Antibody variants against cerato-platanin

The target is cerato-platanin from Ceratocystis fimbriata f. sp. platani: VSISYDPIYAADLSMGSVACSNGDHGLMAQYPTLGEVPGFPNVGGIPDIAGWDSPSCGTCWKVTIPNGNSIFIRGVDSGRGGFNVNPTAFTKLVGSTEAGRVDNVNYVQVDLSNCINGAN

The starting antibody Fv, with heavy (H:) and light (L:) chains each numbered sequentially, is: VH: QVQLVQSGAEVKKPGASVKVSCKASGYTFTSYEIHWVRQAPGQGLEWMGYIYPGTGHTKYAQNFQDRVTMTRDTSISTAYMELSRLRSDDTAVYYCARFEEGPYGQATFLYWGQGTTVTVSS VL: DIVMSQSPSSLSASVGDRVTITCKSSQSVYYGSFGINLLAWYQQKPGKSPKLLIYWASNRASGVPDRFSGSGSGTDFTLTISSLQPEDFATYYCQQSYRNYTFGQGTKLEIK

Every structure and effect described here is a computational prediction, not a measurement.

We begin with L:G32I, which is predicted to make the antibody a better binder than the starting design. The glycine's backbone hydrogen-bonds to target Asp6. Isoleucine keeps that bond, adds a backbone bond to target Arg80 and rests against target Asp6 and Asn84, although L:Ser33 loses its bond to that asparagine. The closer fit may help in this setting. This variant becomes the baseline, the best design so far, on which the next mutation is made.

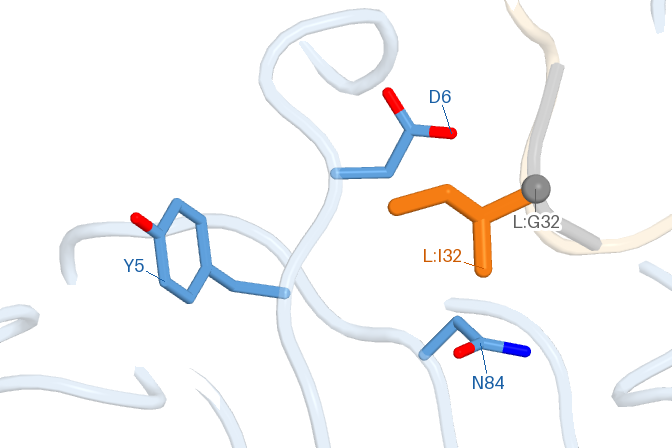
L:G32I, with the old residue in gray, the new one in orange, and target Tyr5, Asp6 and Asn84 in blue. Each close-up shows one of several predicted models, with close polar atoms joined by dashes; the description keeps to bonds found in a majority of the models.

Next comes the antibody carrying L:Y98L, whose modelled binding falls far below the baseline. The tyrosine hydrogen-bonds to target Asp6 and the Ile8 backbone, and lies against Ile8. Leucine is shorter and has no hydroxyl, which may explain the loss, but the variant cannot be placed reliably on the target. We keep tyrosine.

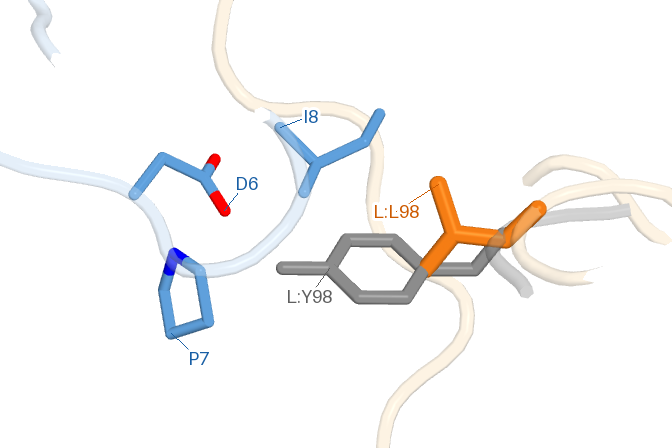
L:Y98L with target Asp6, Pro7 and Ile8.

In the H:T55W variant, the predicted hold on the target is much weaker. The small threonine sits against target Pro32. With tryptophan, no trustworthy arrangement of the complex emerges, so we can only infer that the indole is too bulky here. Threonine stays.

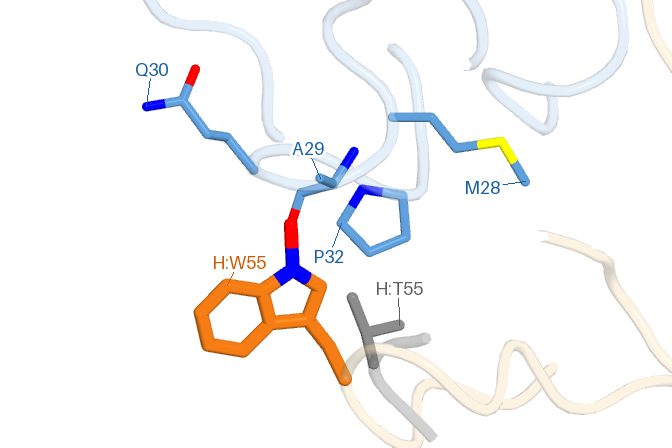
H:T55W beside target Met28, Ala29, Gln30 and Pro32.

For binding, H:S31Y is expected to leave the antibody on par with the baseline. Serine's backbone bond to target Asn22 disappears, and the tyrosine only grazes target Asn22 and Met28. New contacts elsewhere, including a bond from H:Glu101 to target Asn22, may compensate. The mutation is not carried forward.

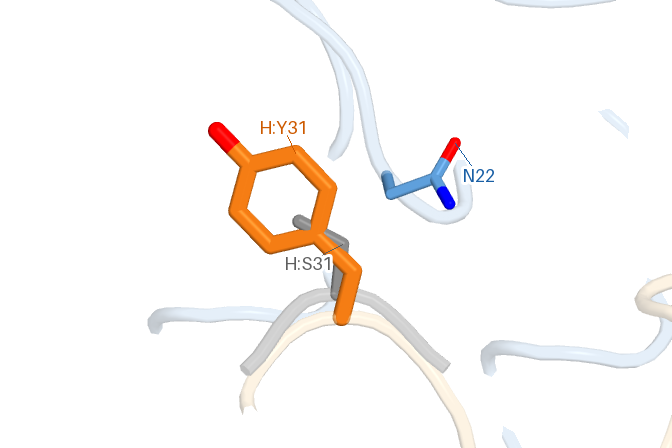
H:S31Y near target Asn22.

The antibody carrying H:F99Q probably underperforms the baseline in predicted binding. Phenylalanine only brushes target Gly16 and Ser17, whereas glutamine hydrogen-bonds to the Gly16 backbone. The contacts therefore do not explain a decline; perhaps the ring supports the antibody's own loop. We retain phenylalanine.

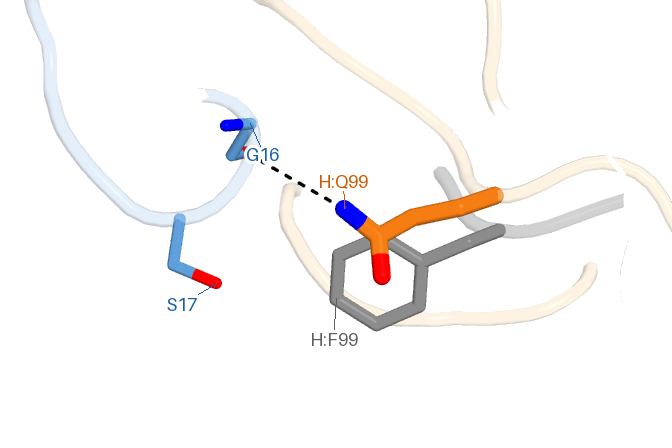
H:F99Q with target Gly16 and Ser17.

With H:K59Y, the computed grip on the target is essentially unchanged. Lysine lies against target Asp12 and forms a salt bridge with it, while tyrosine keeps the packing and offers a hydrogen bond instead. The carboxylate appears to accept either a charged or a neutral donor. The baseline stands.

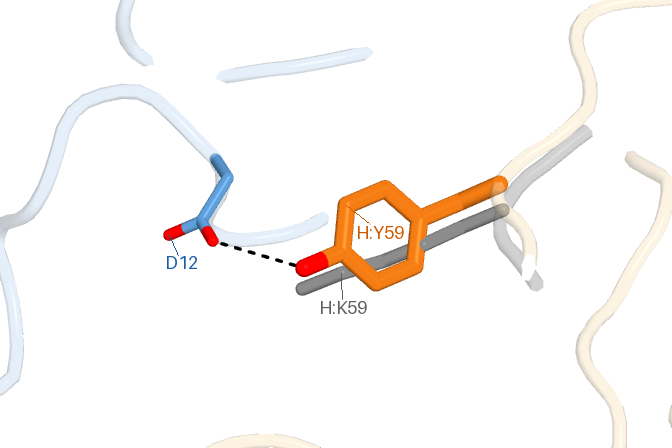
H:K59Y beside target Asp12.

The mutation L:Y30R is predicted to make binding worse than the baseline. Tyrosine's hydrogen bond to target Arg80 goes, and arginine makes only glancing contact with target Asp6. The salt bridge from L:Arg99 to target Asp12 is also lost. A positive charge near target Arg80 is a plausible cause, and we leave the mutation behind.

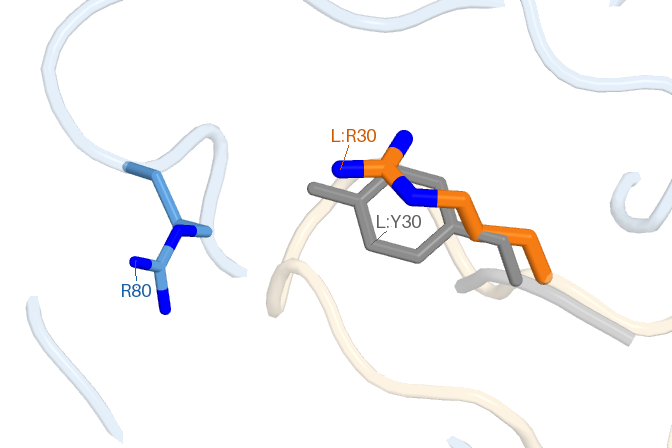
L:Y30R near target Arg80.

The antibody with H:E101H outperforms the baseline in modelled binding. Like glutamate, histidine rests on target Gly16 and Met28, and it adds a hydrogen bond to target Asn22. Elsewhere, L:Ser33 gains bonds to target Asp6. Glutamate also reaches target Asn22 in some earlier variants without a net benefit, so removing the negative charge may matter more than that bond. This is the new baseline.

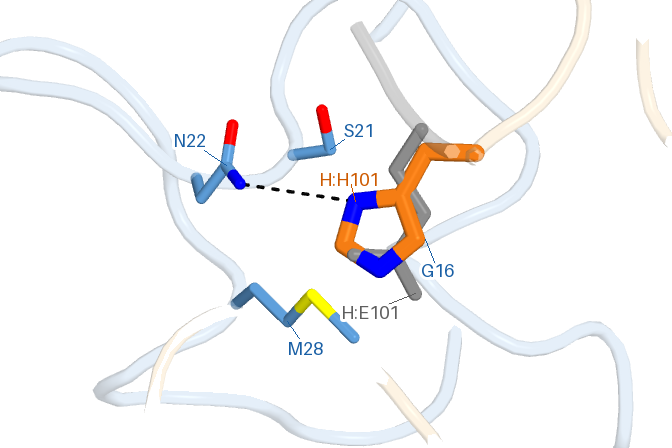
H:E101H among target Gly16, Ser21, Asn22 and Met28.

In the L:Y30N variant, the expected hold is about the same. In this baseline the tyrosine merely skims target Asp6 and Arg80, and asparagine makes no lasting contact. The ring seems dispensable, which suggests that arginine's earlier penalty comes from what it introduces. The baseline keeps tyrosine.

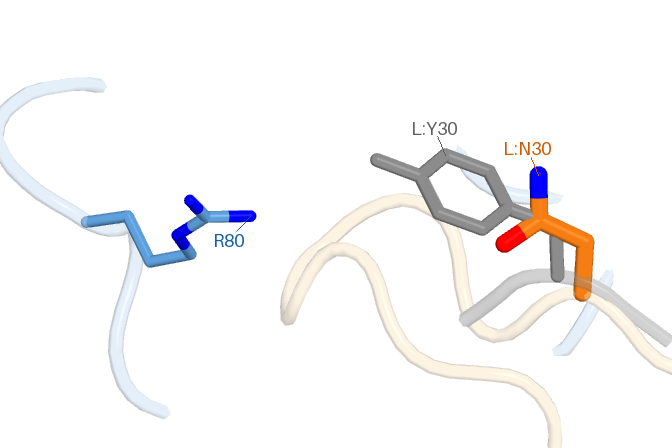
L:Y30N with target Arg80.

In predicted binding, L:Y98M leaves the antibody inferior to the baseline. Methionine lies against target Pro7 and Ile8 but loses tyrosine's hydrogen bond to the Ile8 backbone. Together with the leucine round, this suggests that hydrophobic contact alone cannot replace a ring bearing a hydroxyl. Tyrosine stays again.

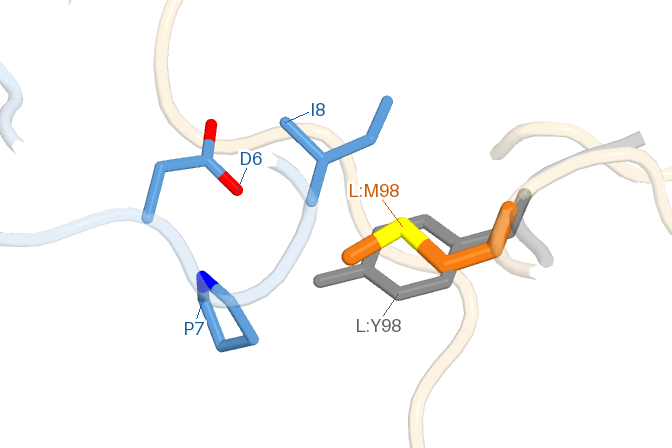
L:Y98M beside target Asp6, Pro7 and Ile8.

Now take the antibody carrying H:H101Q, which roughly matches the baseline in computed binding. Glutamine still touches target Gly16 but gives up the contact with Met28 and the bond to Asn22. Those interactions thus appear optional, and the result fits the idea that a largely uncharged side chain suits this site better than glutamate. We continue with histidine.

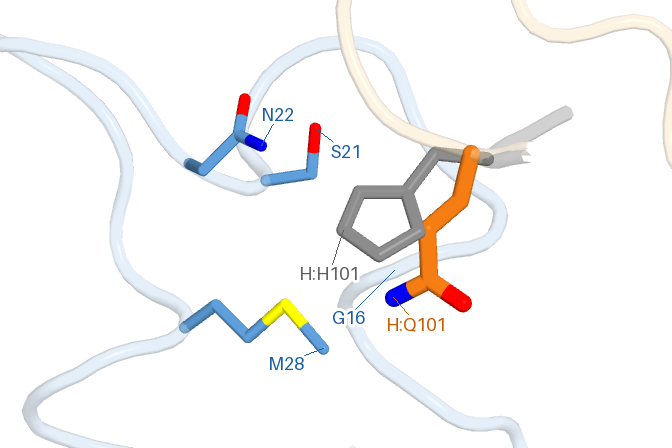
H:H101Q among target Gly16, Ser21, Asn22 and Met28.

With L:I32L, the modelled hold on the target stays level. Leucine preserves the backbone bonds to target Asp6 and Arg80 and the packing against Asp6, and it also reaches target Asn84. Neighbouring L:Ser33 loses its bonds to target Asp6. Where the side chain branches seems to matter little, and isoleucine remains.

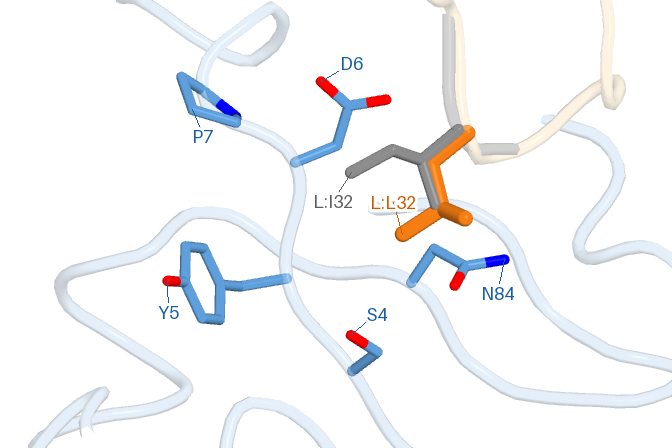
L:I32L with target Ser4, Tyr5, Asp6, Pro7 and Asn84.

The mutation L:I32Q is expected to put binding on par with the baseline. Glutamine keeps isoleucine's backbone bonds and its contact with target Asp6, and adds a hydrogen bond to the backbone of target Tyr5. The position apparently does not require a hydrophobic side chain. The baseline is unchanged.

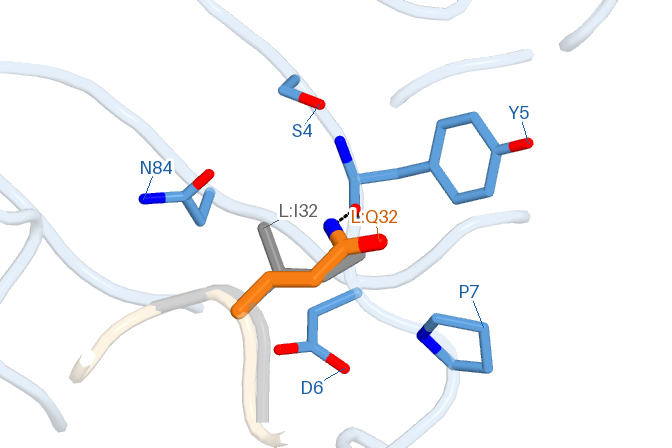
L:I32Q near target Ser4, Tyr5, Asp6, Pro7 and Asn84.

The antibody carrying L:I32G, a return to the starting residue, about equals the baseline in predicted binding. Glycine retains the backbone bond to target Asp6 but loses the packing there and the bond to target Arg80. Isoleucine's advantage in the first round therefore does not reappear with H:His101 present. It may depend on context, though the contacts do not show why. We keep isoleucine.

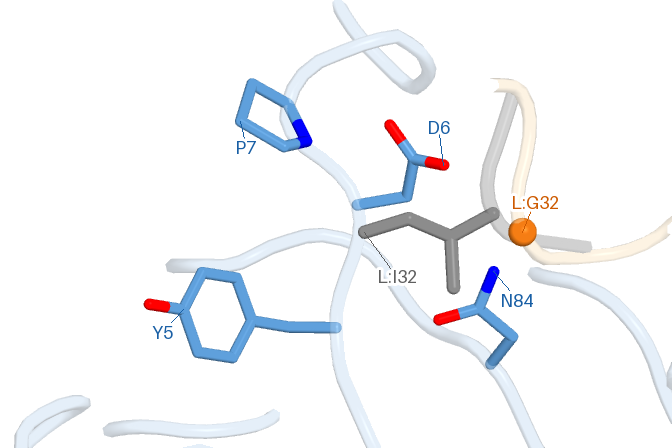
L:I32G beside target Tyr5, Asp6, Pro7 and Asn84.

In the H:T55V variant, the computed grip is much as before. Threonine touches target Ala29 in this baseline, while the similarly sized valine leans on target Pro32. Set beside the tryptophan result, this suggests that compact size matters more than the hydroxyl. Threonine is retained.

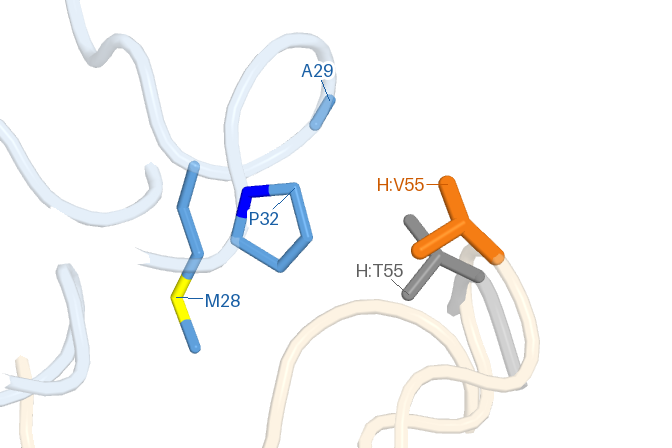
H:T55V with target Met28, Ala29 and Pro32.

For binding the target, H:H57M is predicted to make the antibody far worse than the baseline. Histidine lies across target Pro32 and Thr33, but methionine reaches only the proline. H:Lys59 also trades its salt bridge with target Asp12 for a bond to that residue's backbone. A flat, polar ring may seat this loop better than a flexible chain can. Histidine stays.

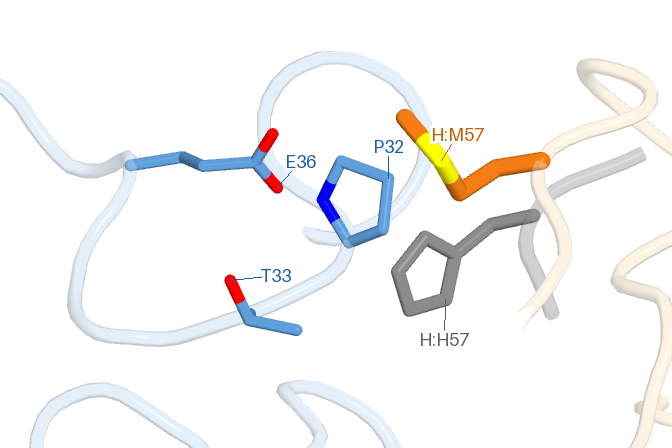
H:H57M near target Pro32, Thr33 and Glu36.

The antibody carrying L:F34Q far outperforms the baseline in modelled binding. Phenylalanine presses against target Asp77 and Ser78, whereas glutamine hydrogen-bonds to Asp77. An amide is plausibly a better neighbour for a carboxylate than a nonpolar ring is. Elsewhere, H:His101 gains a bond to the backbone of target Gly16, and H:Pro103 replaces H:Tyr104 against target Trp52. We adopt the mutation.

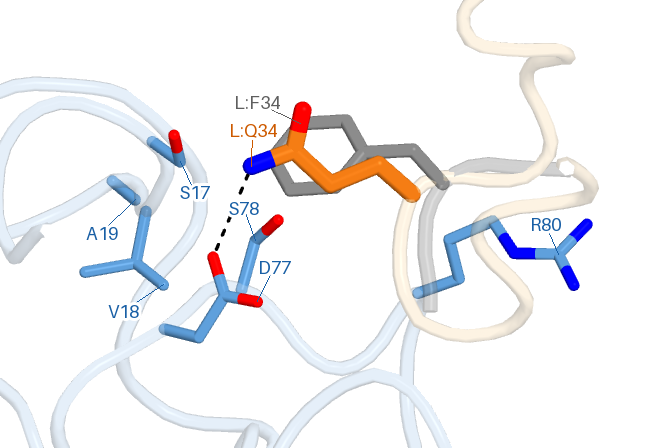
L:F34Q among target Ser17, Val18, Ala19, Asp77, Ser78 and Arg80.

The best design of the series combines L:G32I, H:E101H and L:F34Q. Its interface is modelled with confidence, and it is predicted to bind far better than the start.

Its sequence is: VH: QVQLVQSGAEVKKPGASVKVSCKASGYTFTSYEIHWVRQAPGQGLEWMGYIYPGTGHTKYAQNFQDRVTMTRDTSISTAYMELSRLRSDDTAVYYCARFEHGPYGQATFLYWGQGTTVTVSS VL: DIVMSQSPSSLSASVGDRVTITCKSSQSVYYISQGINLLAWYQQKPGKSPKLLIYWASNRASGVPDRFSGSGSGTDFTLTISSLQPEDFATYYCQQSYRNYTFGQGTKLEIK

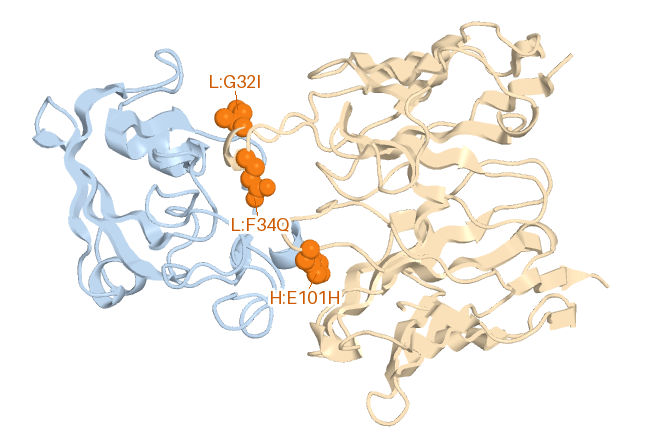
The whole final complex, with the target in pale blue, the antibody in pale orange and the side chains that differ from the start as orange spheres.

The predictions favor a light chain that supplies hydrogen bonds to the target's polar loops. L:Tyr31 and L:Gln34 meet target Asp77, and an amide is strongly preferred to phenylalanine at L:34. The backbones of L:Ile32 and L:Ser33 engage target Asp6 and Arg80, with several side chains serving about equally at L:32 once H:His101 is present. At L:98, the preference is for tyrosine, which both covers target Ile8 and bonds to its backbone.

On the heavy chain, they favor histidine at H:57 against target Pro32 and Thr33, a compact residue at H:55, a donor such as lysine or tyrosine at H:59 for target Asp12, and histidine or glutamine at H:101 beside target Gly16. H:Glu33 bonds to target Ser14 and joins H:Tyr52 against target Met28, although these antibody positions, like L:Tyr31 and L:Ser33, are untested.

The predictions argue against leucine or methionine at L:98, arginine at L:30, tryptophan at H:55, methionine at H:57, glutamate at H:101 and probably glutamine at H:99. An added hydrogen bond does not by itself improve predicted binding, so each side chain is best judged by how its size, charge and polarity suit its surroundings.